# An antibody interface with a Bacteroidota sorting domain protein

The target is the secretion system C-terminal sorting domain-containing protein from Bacteroidota.

Target sequence: MKQAIILSFLTLLLYVNVQAQDATNAVKVFPNPATNVVNIIGLLNTSTAQITIRDINGNQVLHHQWRIKNNALNIPISNLKKGIYLISIRSDLQTIQRKFYKQ

Starting antibody Fv, with heavy (HC) and light (LC) chains each numbered sequentially: VH: QVQLVQSGAEVKKPGASVKVSCKASGYTFTDRNIHWVRQAPGQGLEWMGRIAPEDGDTKYAPRLQDRVTMTRDTSTSTVYMELSSLRSEDTAVYYCASFMVPDDYWGQGTTVTVSS VL: DVVMTQSPLSLPVTLGQPASISCKSSQSLLQSNGNLVLNWFQQRPGQSPRRLIYQLSIRSPGVPDRFSGSGSGTDFTLKISRVEAEDVGVYYCLQRSDYLTLFGQGTRLEIK

Structure prediction before any mutation:
């Protein structure tokens, strides 16, 4: 059971890495590990973006609708528990998925 | 399910205006930008502009910006595209579309015919 | 002004053979401060357009892996490794930002 969970998590991490190809290689998430804020740079500017953070069980733990200016976002995460998270940023221009570690 | 339902076909004379509606359902109206794209008979796609329903912010194609106006009504989840000073070249099918890459939804299209 | 130019405009292809569609932008996407993105749409006869490729090379869900997008700078290509009957339609490249979308002229793909 622990090995099946670990294997499923490794598969999810591999899937995320494969989805982060050519057009998304410039998008960076930092610091990683993060404590209070996750910064994301290299994004496309847009008037309407949906930002979702999910834990390793797939539960949505954070959702925001924001305008993206200066090709960047700064996301407060102080209230998240320690662990690994997947962030999704979606707009009418792009879809970005990245992992980060909350310390 | 997400649906975009457009108003019915229009026949107009040159010099008139047309206002096409697009009612969104199945999602939170302010979550997605709405785009307008037209296609003249036998021709390719032409982007007309987009509106952000949250604040009503608009961007228009430069070729059309003097004649096109897009508005929204958040209480009815409806966007409107108005094209003024119609010409025969404006005869086309007019589409609204709700984009959230890679998930896209298109209205059924509205035929506008401009003829004397 | 920025334009997107496709070639060929008409593309008759034998079933099972490869097809290639070229798209050229008059403005480099690399010079856009990262605010321009390339997409491919497909419009089958009698249907509304659908997004085939986004972010240059990523296939939309449900798009078969025989479709691939590539390119850089001003030159972009859509390839179909083996054309099937369902691939008949018009293919558009498009350059997008928050304030502008520019379609190519379209390439009509037909089975000969």
């Amino acid at each position: 059971m622990k090995q099946a969970i670990i294997l499923s998590f490794l598969t999810l991490l591999l899937y995320v890495n494969v989805q982060a190809q050519d057009a998304t290689n410039a998008v960076k998430v930092f610091p990683n590990p993060a404590t209070n804020v996750v910064n994301i740079i290299g994004l496309l500017n847009t008037s309407t973006a949906q930002i979702t953070i999910r834990d390793i069980n797939g539960n949505q733990v954070l959702h925001h609708q924001w305008r993206i200016k200066n090709n960047a976002l700064n996301i407060p995460i102080s209230n998240l528990k320690k662990g690994i998270y997947l962030i999704s940023i979606r707009s009418d221009l792009q879809t970005i998925q990245r992992k980060f570690y909350k310390q | 399910q997400v649906q975009l339902v457009q108003s019915g076909a229009e026949v107009k004379k040159p010099g008139a205006s047309v206002k096409v509606s697009c009612k969104a359902s199945g999602y939170t109206f302010t979550d997605r930008n709405i785009h307008w794209v037209r296609q003249a008979p036998g021709q390719g796609l032409e982007w007309m502009g987009r509106i952000a329903p949250e604040d009503g912010d608009t961007k228009y194609a430069p070729r059309l910006q003097d004649r096109v106006t897009m508005t929204r009504d958040t209480s009815t989840s409806t966007v409107y595209m108005e094209l003024s000073s119609l010409r025969s070249e404006d005869t086309a099918v007019y589409y609204c579309a709700s984009f959230m890459v890679p998930d896209d939804y298109w209205g059924q299209g509205t035929t506008v015919t401009v003829s004397s | 002004d920025v334009v997107m130019t496709q070639s060929p405009l008409s593309l008759p292809v034998t079933l099972g053979q490869p097809a290639s569609i070229s798209c050229k932008s008059s403005q480099s996407l690399l010079q856009s401060n990262g605010n321009l993105v390339l997409n491919w749409f497909q419009q089958r006869p009698g249907q509304s357009p659908r997004r085939l490729i986004y972010q240059l090379s990523i296939r939309s869900p449900g798009v078969p892996d025989r479709f691939s997008g590539s390119g850089s700078g001003t030159d972009f290509t859509l390839k179909i490794s083996r054309v099937e009957a369902e691939d008949v339609g018009v293919y558009y490249c498009l350059q997008r930002s928050d304030y502008l979308t520019l379609f190519g002229q379209g390439t009509r793909l037909e089975i000969k």

Every structure and effect reported here rests on a model's prediction of the interface, not on measurement.

## CDR-H3, CDR-H1 and the light-chain loops

What happens when HC p.Val101Ile and p.Asp103Ala, in CDR-H3, join LC p.Gly34Asp in CDR-L1? By the model, the variant is far less likely to bind than the starting design, which remains the reference. In the reference, HC Val101 makes backbone hydrogen bonds to the target's Arg90 and Ser91, HC Asp103 forms a salt bridge with Arg90, and LC Gly34 grazes the target's Asn71. Alanine cannot keep that salt bridge, a plausible cost, but the variant has no reliable pose to inspect.

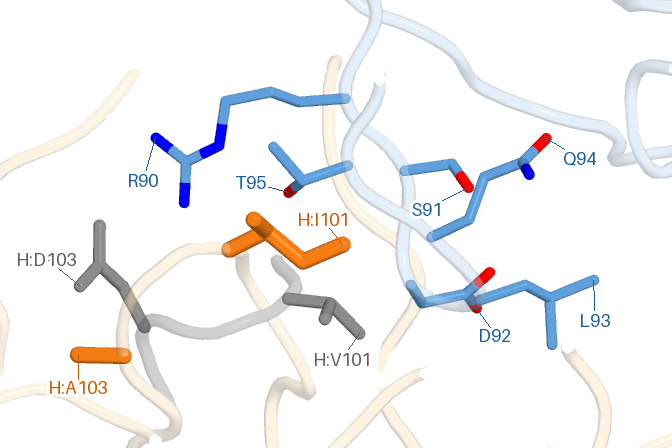
HC p.Val101Ile and p.Asp103Ala are overlaid on the earlier pose near target Arg90 to Thr95, with old side chains gray, new ones orange and target residues blue. Each close-up shows one of several predicted models, with close polar atoms joined by dashes; a bond that most other predictions lack is treated as absent in the text.

How do HC p.Asp31Leu and p.Asn33Gln, in CDR-H1, fare with LC p.Val37Trp in CDR-L1? Predicted binding becomes far less likely, so the reference stays. HC Asn33 hydrogen-bonds to the target's Ser47, Thr48 and Asp92, whereas the longer glutamine bonds to Thr46 and Ser47. HC Leu31 trades the target's Gln50 for Gln65, and LC Trp37 still rests on the target's Leu44. The pose shifts, perhaps because larger side chains disturb a closely spaced polar network.

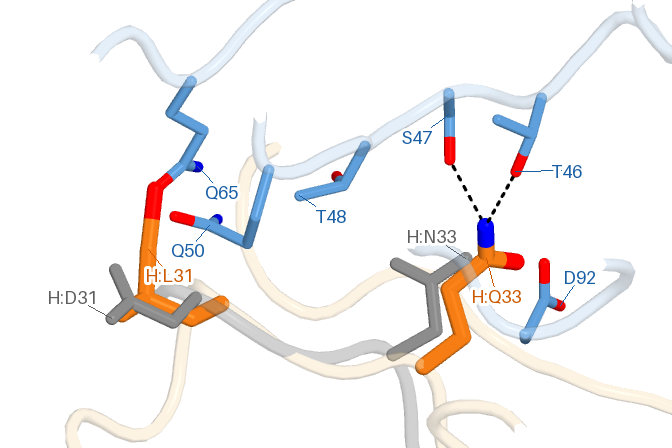
HC p.Asn33Gln and p.Asp31Leu appear with target Thr46, Ser47, Thr48, Gln50, Gln65 and Asp92.

Does LC p.Leu100Thr, in CDR-L3, matter? The model finds binding about as likely, and the reference is kept. Neither side chain touches the target consistently, which probably explains the indifference.

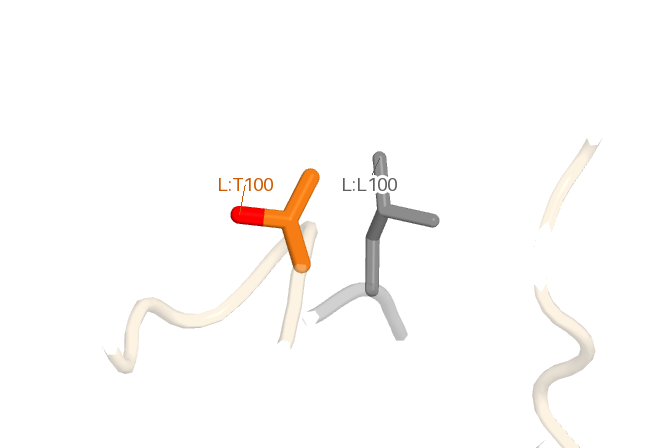
LC p.Leu100Thr is shown with no target residue close enough to draw.

What about LC p.Gly34Thr, p.Leu56Asn and p.Asp98Ser, one in each light-chain loop? The predicted chance of binding is essentially unchanged, and none is kept. LC Thr34 and Asn56 only brush the target around Thr24. LC Ser98 removes a negative charge near the target's Asp92, but exchanges contacts with Thr46 and Ser47 for a hydrogen bond to the Asn45 backbone. Gains and losses may cancel.

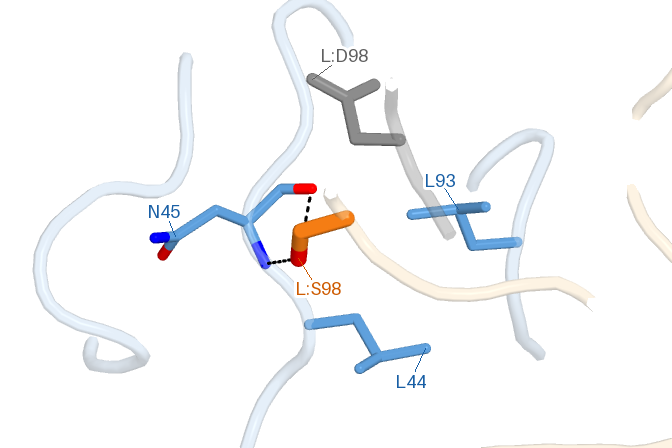
LC p.Asp98Ser is shown near target Leu44, Asn45 and Leu93, with the old binder overlaid on the new pose.

Where does a round of HC p.Met100Asn, LC p.Gln55Tyr and LC p.Arg96Leu lead? This variant is far less likely to bind, by the model, and is set aside. In the reference, HC Met100 of CDR-H3 lies against the target's Gln50, Arg90 and Ser91. LC Gln55 of CDR-L2 bonds to the target's Thr95 backbone, and LC Arg96 of CDR-L3 pairs with its Asp92. With all three replaced, the model cannot place the antibody confidently, and no single substitution can be blamed.

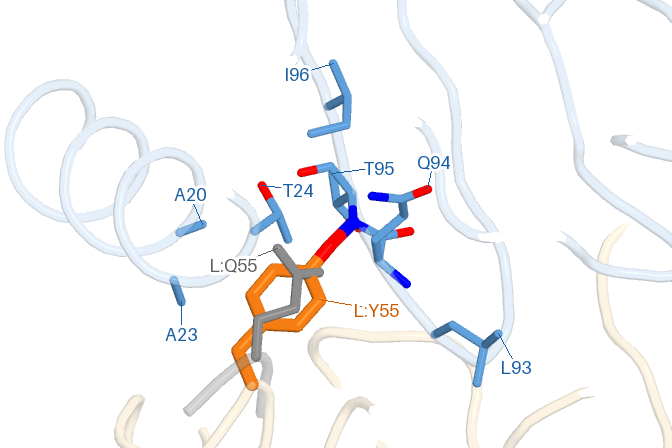
LC p.Gln55Tyr appears with target Ala20, Ala23, Thr24 and Leu93 to Ile96.

## The loops facing the target's Asp92, Gln50 and Gly42

What follows from HC p.Phe99Met and p.Val101Leu, in CDR-H3, with LC p.Gln31Asp in CDR-L1? The model rates the design more likely to bind, and it becomes the reference. HC Leu101 keeps valine's backbone bonds and extends its packing along the target's Asp92, Leu93 and Gln94 to Thr95. HC Met99 touches Asp92 more lightly than phenylalanine does, and LC Asp31 just reaches the target's Leu44. LC Asp98 also loses its packing on the target's Thr46 and no longer sits near the like charge of Asp92. Wider packing and less repulsion could both contribute.

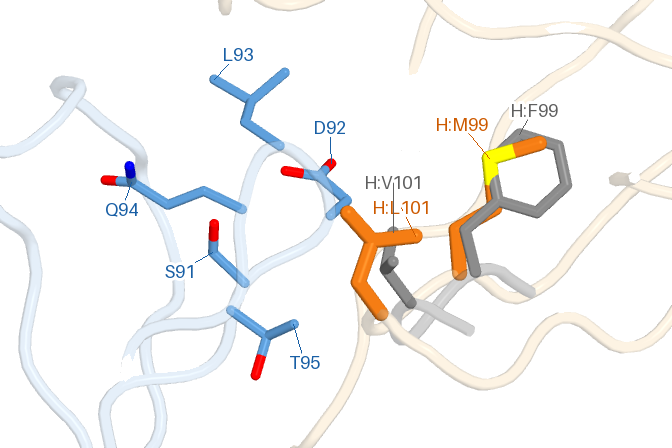
HC p.Val101Leu and p.Phe99Met are shown along target Ser91 to Thr95, with the old binder overlaid on the new pose.

What do HC p.Asp31Glu, HC p.Ala52Thr and LC p.Asn33Tyr do together? Binding is more likely in the prediction, and all three enter the reference. HC Glu31 adds packing to its backbone bond with the target's Gln50. In CDR-H2, where alanine hardly makes contact, HC Thr52 bonds to the target's Ser47 and packs against Thr48, although HC Asn33 loses its own bond to Thr48. The ring of LC Tyr33 covers the target's Asn71 as well as Gly42. Each substitution adds contact, so the credit cannot be divided.

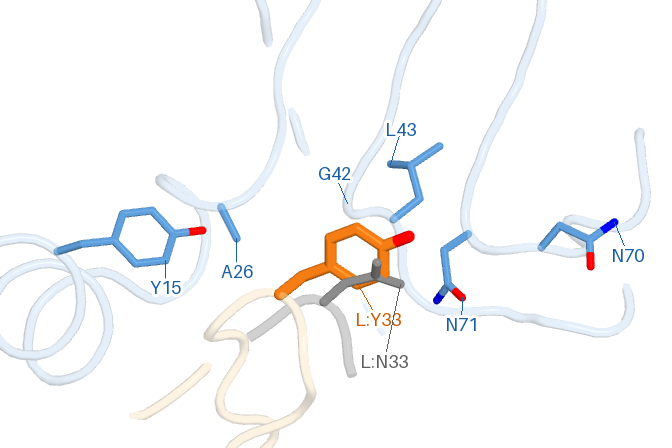
LC p.Asn33Tyr appears with target Gly42, Leu43, Asn70 and Asn71.

How does the interface respond to HC p.Met100Lys with LC p.Gly34His and p.Asn35Leu? By the model it is less likely to bind, and the reference stands. HC Lys100 keeps methionine's contacts and adds a hydrogen bond to the target's Gln50, but brings a positive charge beside Arg90. HC Glu31 loses its bond to Gln50. In CDR-L1, LC Leu35 gives up asparagine's bond to the target's Gly42 backbone and its packing on Leu44, while LC His34 finds no partner. Repulsion and lost bonds are both reasonable suspects.

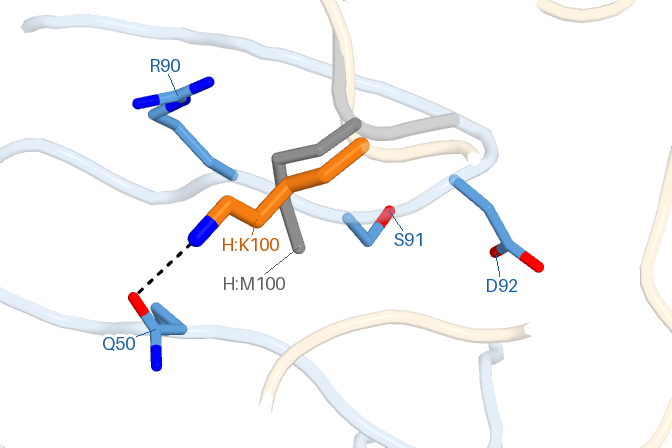
HC p.Met100Lys appears with target Gln50, Arg90, Ser91 and Asp92.

What comes of HC p.Asn33Thr, HC p.Arg50Met and LC p.Leu30Tyr? The modelled likelihood of binding falls, so none is carried forward. HC Asn33 bridges the target's Ser47 and Asp92, but the shorter threonine bonds only to Asp92. HC position 50 remains a glancing contact, and LC position 30 makes no lasting one. The pose moves and HC Thr52 comes off the target's Thr48, suggesting that the bridge helps hold the heavy chain in place.

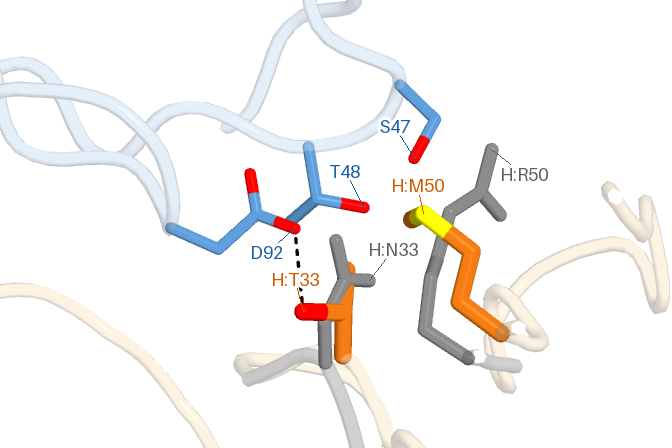
HC p.Asn33Thr and p.Arg50Met appear with target Ser47, Thr48 and Asp92.

Does it matter if HC p.Glu31Asp restores the starting residue alongside LC p.Asp31Asn and p.Gln55Arg? The result is less likely to bind, the model says, and is dropped. LC Arg55 loses glutamine's packing on the target's Gln94 and its bond to the Thr95 backbone. HC Asp31 bonds to the target's Gln50 and His63, but HC Thr30 and Glu54 lose their bonds to Gln65. LC Asn31 still skims the target's Leu44. The broken bonds may outweigh the new contacts.

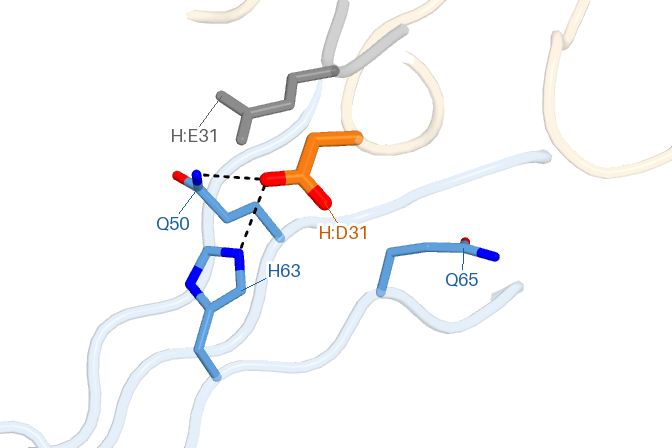
HC p.Glu31Asp appears with target Gln50, His63 and Gln65.

## Side chains beside the target's Asp92, Asn71, Leu93 and Gln50

What does HC p.Met99Leu do alone? It leaves the design about as likely to bind, by the model, and methionine stays. Both nonpolar side chains only graze the target's Asp92, so they seem interchangeable. Next door, the backbone bond of HC Met100 switches from the target's Arg90 to Asp92.

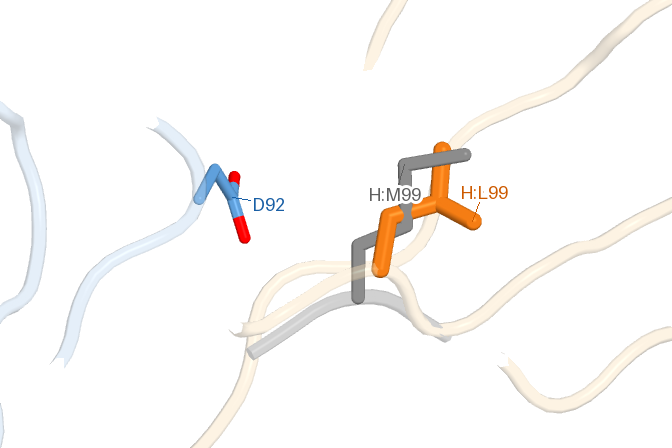
HC p.Met99Leu appears beside target Asp92.

And LC p.Tyr33Leu, in CDR-L1? The model sees no real change in the chance of binding, and the reference keeps tyrosine. Leucine covers the same target residues, Gly42 and Asn71, so the site apparently needs neither a ring nor a hydroxyl.

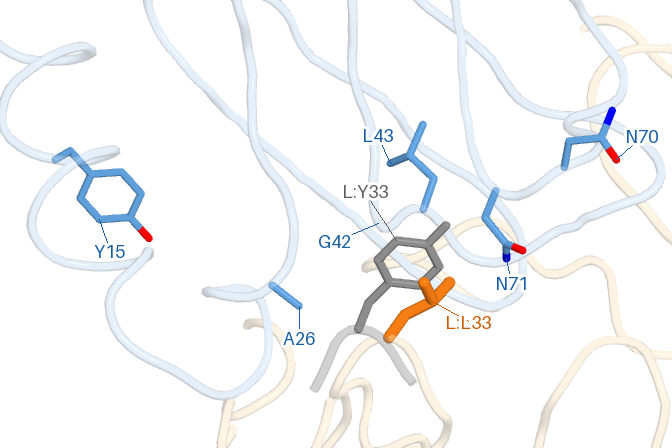
LC p.Tyr33Leu appears with target Gly42, Leu43, Asn70 and Asn71.

What is the effect of LC p.Arg96Ala, in CDR-L3? The design is more likely to bind, by the model, and becomes the new reference. By this round, the starting salt bridge from LC Arg96 to the target's Asp92 is no longer seen, and the arginine only packs against Leu93. Alanine scarcely touches that leucine. No new contact explains the gain, though removing a bulky, unpaired charge from a greasy neighborhood may help.

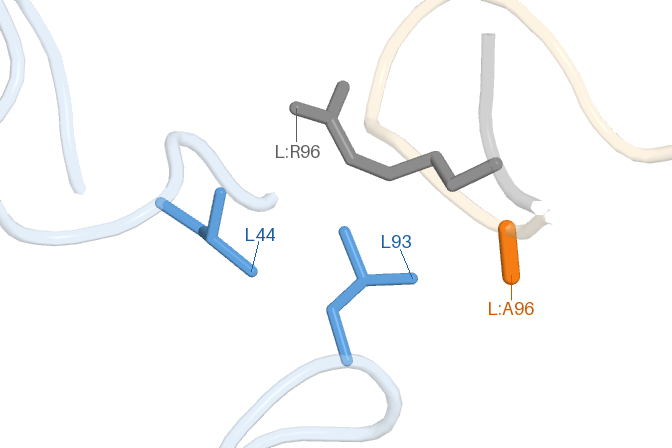
LC p.Arg96Ala appears with target Leu44 and Leu93.

How much does HC p.Glu31Thr change? Binding is predicted to be about equally likely, so glutamate is retained. Threonine loses the packing on the target's Gln50 but keeps the backbone hydrogen bond, which suggests that the main chain matters more here than the charge.

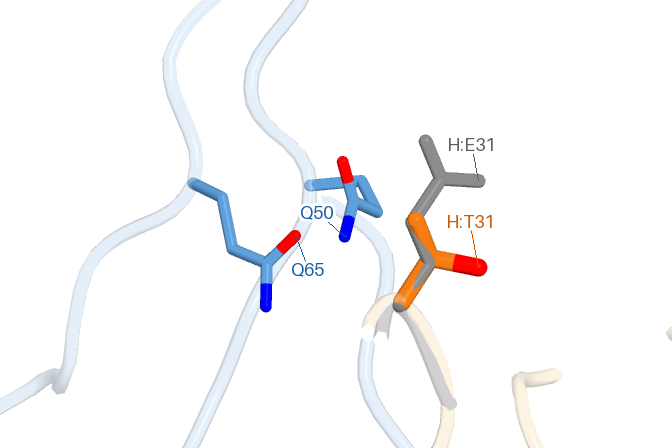
HC p.Glu31Thr appears with target Gln50 and Gln65.

## Along the target's Arg90 to Thr95

What happens with HC p.Asn33His, LC p.Gly34Phe and the framework substitution LC p.Tyr54Gly? The model makes binding far less likely, and the reference holds. HC His33 keeps the bonds to the target's Ser47 and Asp92 and adds packing on Thr48. LC Phe34 makes no lasting contact, and LC Gly54 removes the ring that lies on the target's Thr95. That ring is the clearest loss, although it is not tested alone.

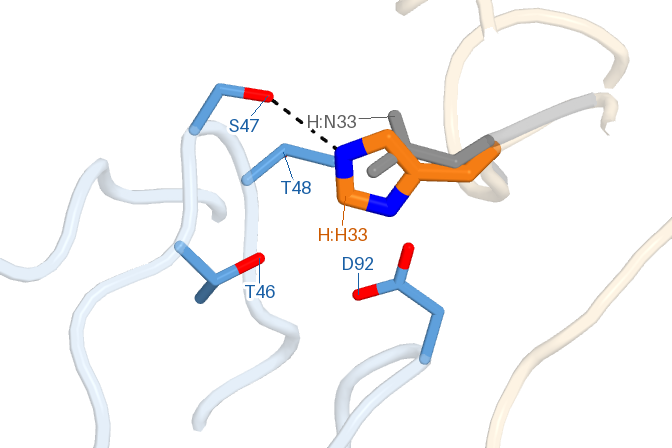
HC p.Asn33His appears with target Thr46, Ser47, Thr48 and Asp92.

How do HC p.His35Leu, HC p.Leu101Tyr and LC p.Tyr33Arg fare? Together they are far less likely to bind, by the model, and are discarded. HC Leu35 cannot make histidine's hydrogen bond to the target's Asp92. HC Tyr101 has backbone bonds to the target's Arg90 and Thr95, but loses the Ser91 bond and all of leucine's packing. LC Tyr54 swaps packing for a hydrogen bond at Thr95, and LC Gln55 lets go, so the larger ring may be crowding its neighbors. LC Arg33 keeps tyrosine's contacts.

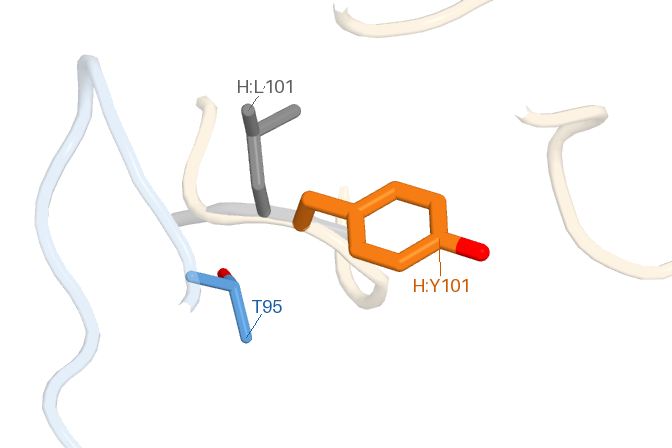
HC p.Leu101Tyr is shown near target Thr95, with the old binder overlaid on the new pose.

What does HC p.Leu101Lys do by itself? Predicted binding is less likely, and leucine stays. Lysine keeps the backbone bonds and adds a hydrogen bond to the target's Asp92 backbone, but no longer packs on Leu93. The extra bond probably cannot repay the lost nonpolar contact and the cost of partly burying a charge.

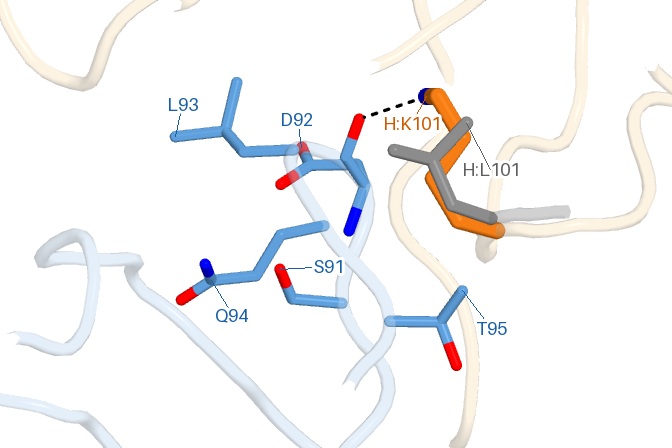
HC p.Leu101Lys appears along target Ser91 to Thr95.

## The whole interface

The best design is the reference established by LC p.Arg96Ala. It also carries HC p.Asp31Glu, p.Ala52Thr, p.Phe99Met and p.Val101Leu, and LC p.Gln31Asp and p.Asn33Tyr. The model places it confidently and finds it far more likely to bind than the starting design.

Its sequence is: VH: QVQLVQSGAEVKKPGASVKVSCKASGYTFTERNIHWVRQAPGQGLEWMGRITPEDGDTKYAPRLQDRVTMTRDTSTSTVYMELSSLRSEDTAVYYCASMMLPDDYWGQGTTVTVSS VL: DVVMTQSPLSLPVTLGQPASISCKSSQSLLDSYGNLVLNWFQQRPGQSPRRLIYQLSIRSPGVPDRFSGSGSGTDFTLKISRVEAEDVGVYYCLQASDYLTLFGQGTRLEIK

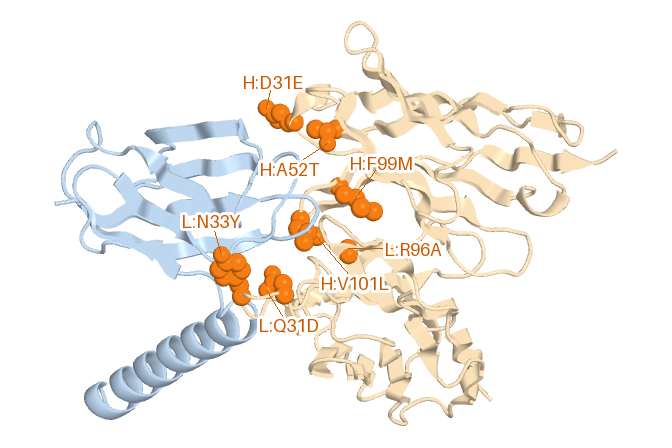
The whole final complex shows the target in pale blue, the binder in pale orange and the side chains that differ from the start as orange spheres.

What, then, does this target want? The predictions favor a firm hold on its Arg90 to Thr95 stretch. HC Leu101 supplies backbone bonds and aliphatic packing, HC Met100 an uncharged surface beside Arg90, and HC Asp103 the opposing charge. HC Asn33 and His35 offer hydrogen bonds to the target's Asp92, while LC Tyr54 and Gln55 hold its Gln94 and Thr95. Around this core, the predictions favor a small hydroxyl side chain at HC 52, asparagine at LC 35, tyrosine or leucine at LC 33, and alanine over arginine at LC 96. HC 31, HC 99 and LC 100 allow some variety.

The predictions disfavor lysine at HC 101. More tentatively, because these changes come only in groups, they argue against tyrosine there, a positive charge beside the target's Arg90, and stripping away the side chains that meet its Asp92 through the heavy chain or its Thr95 through the light chain.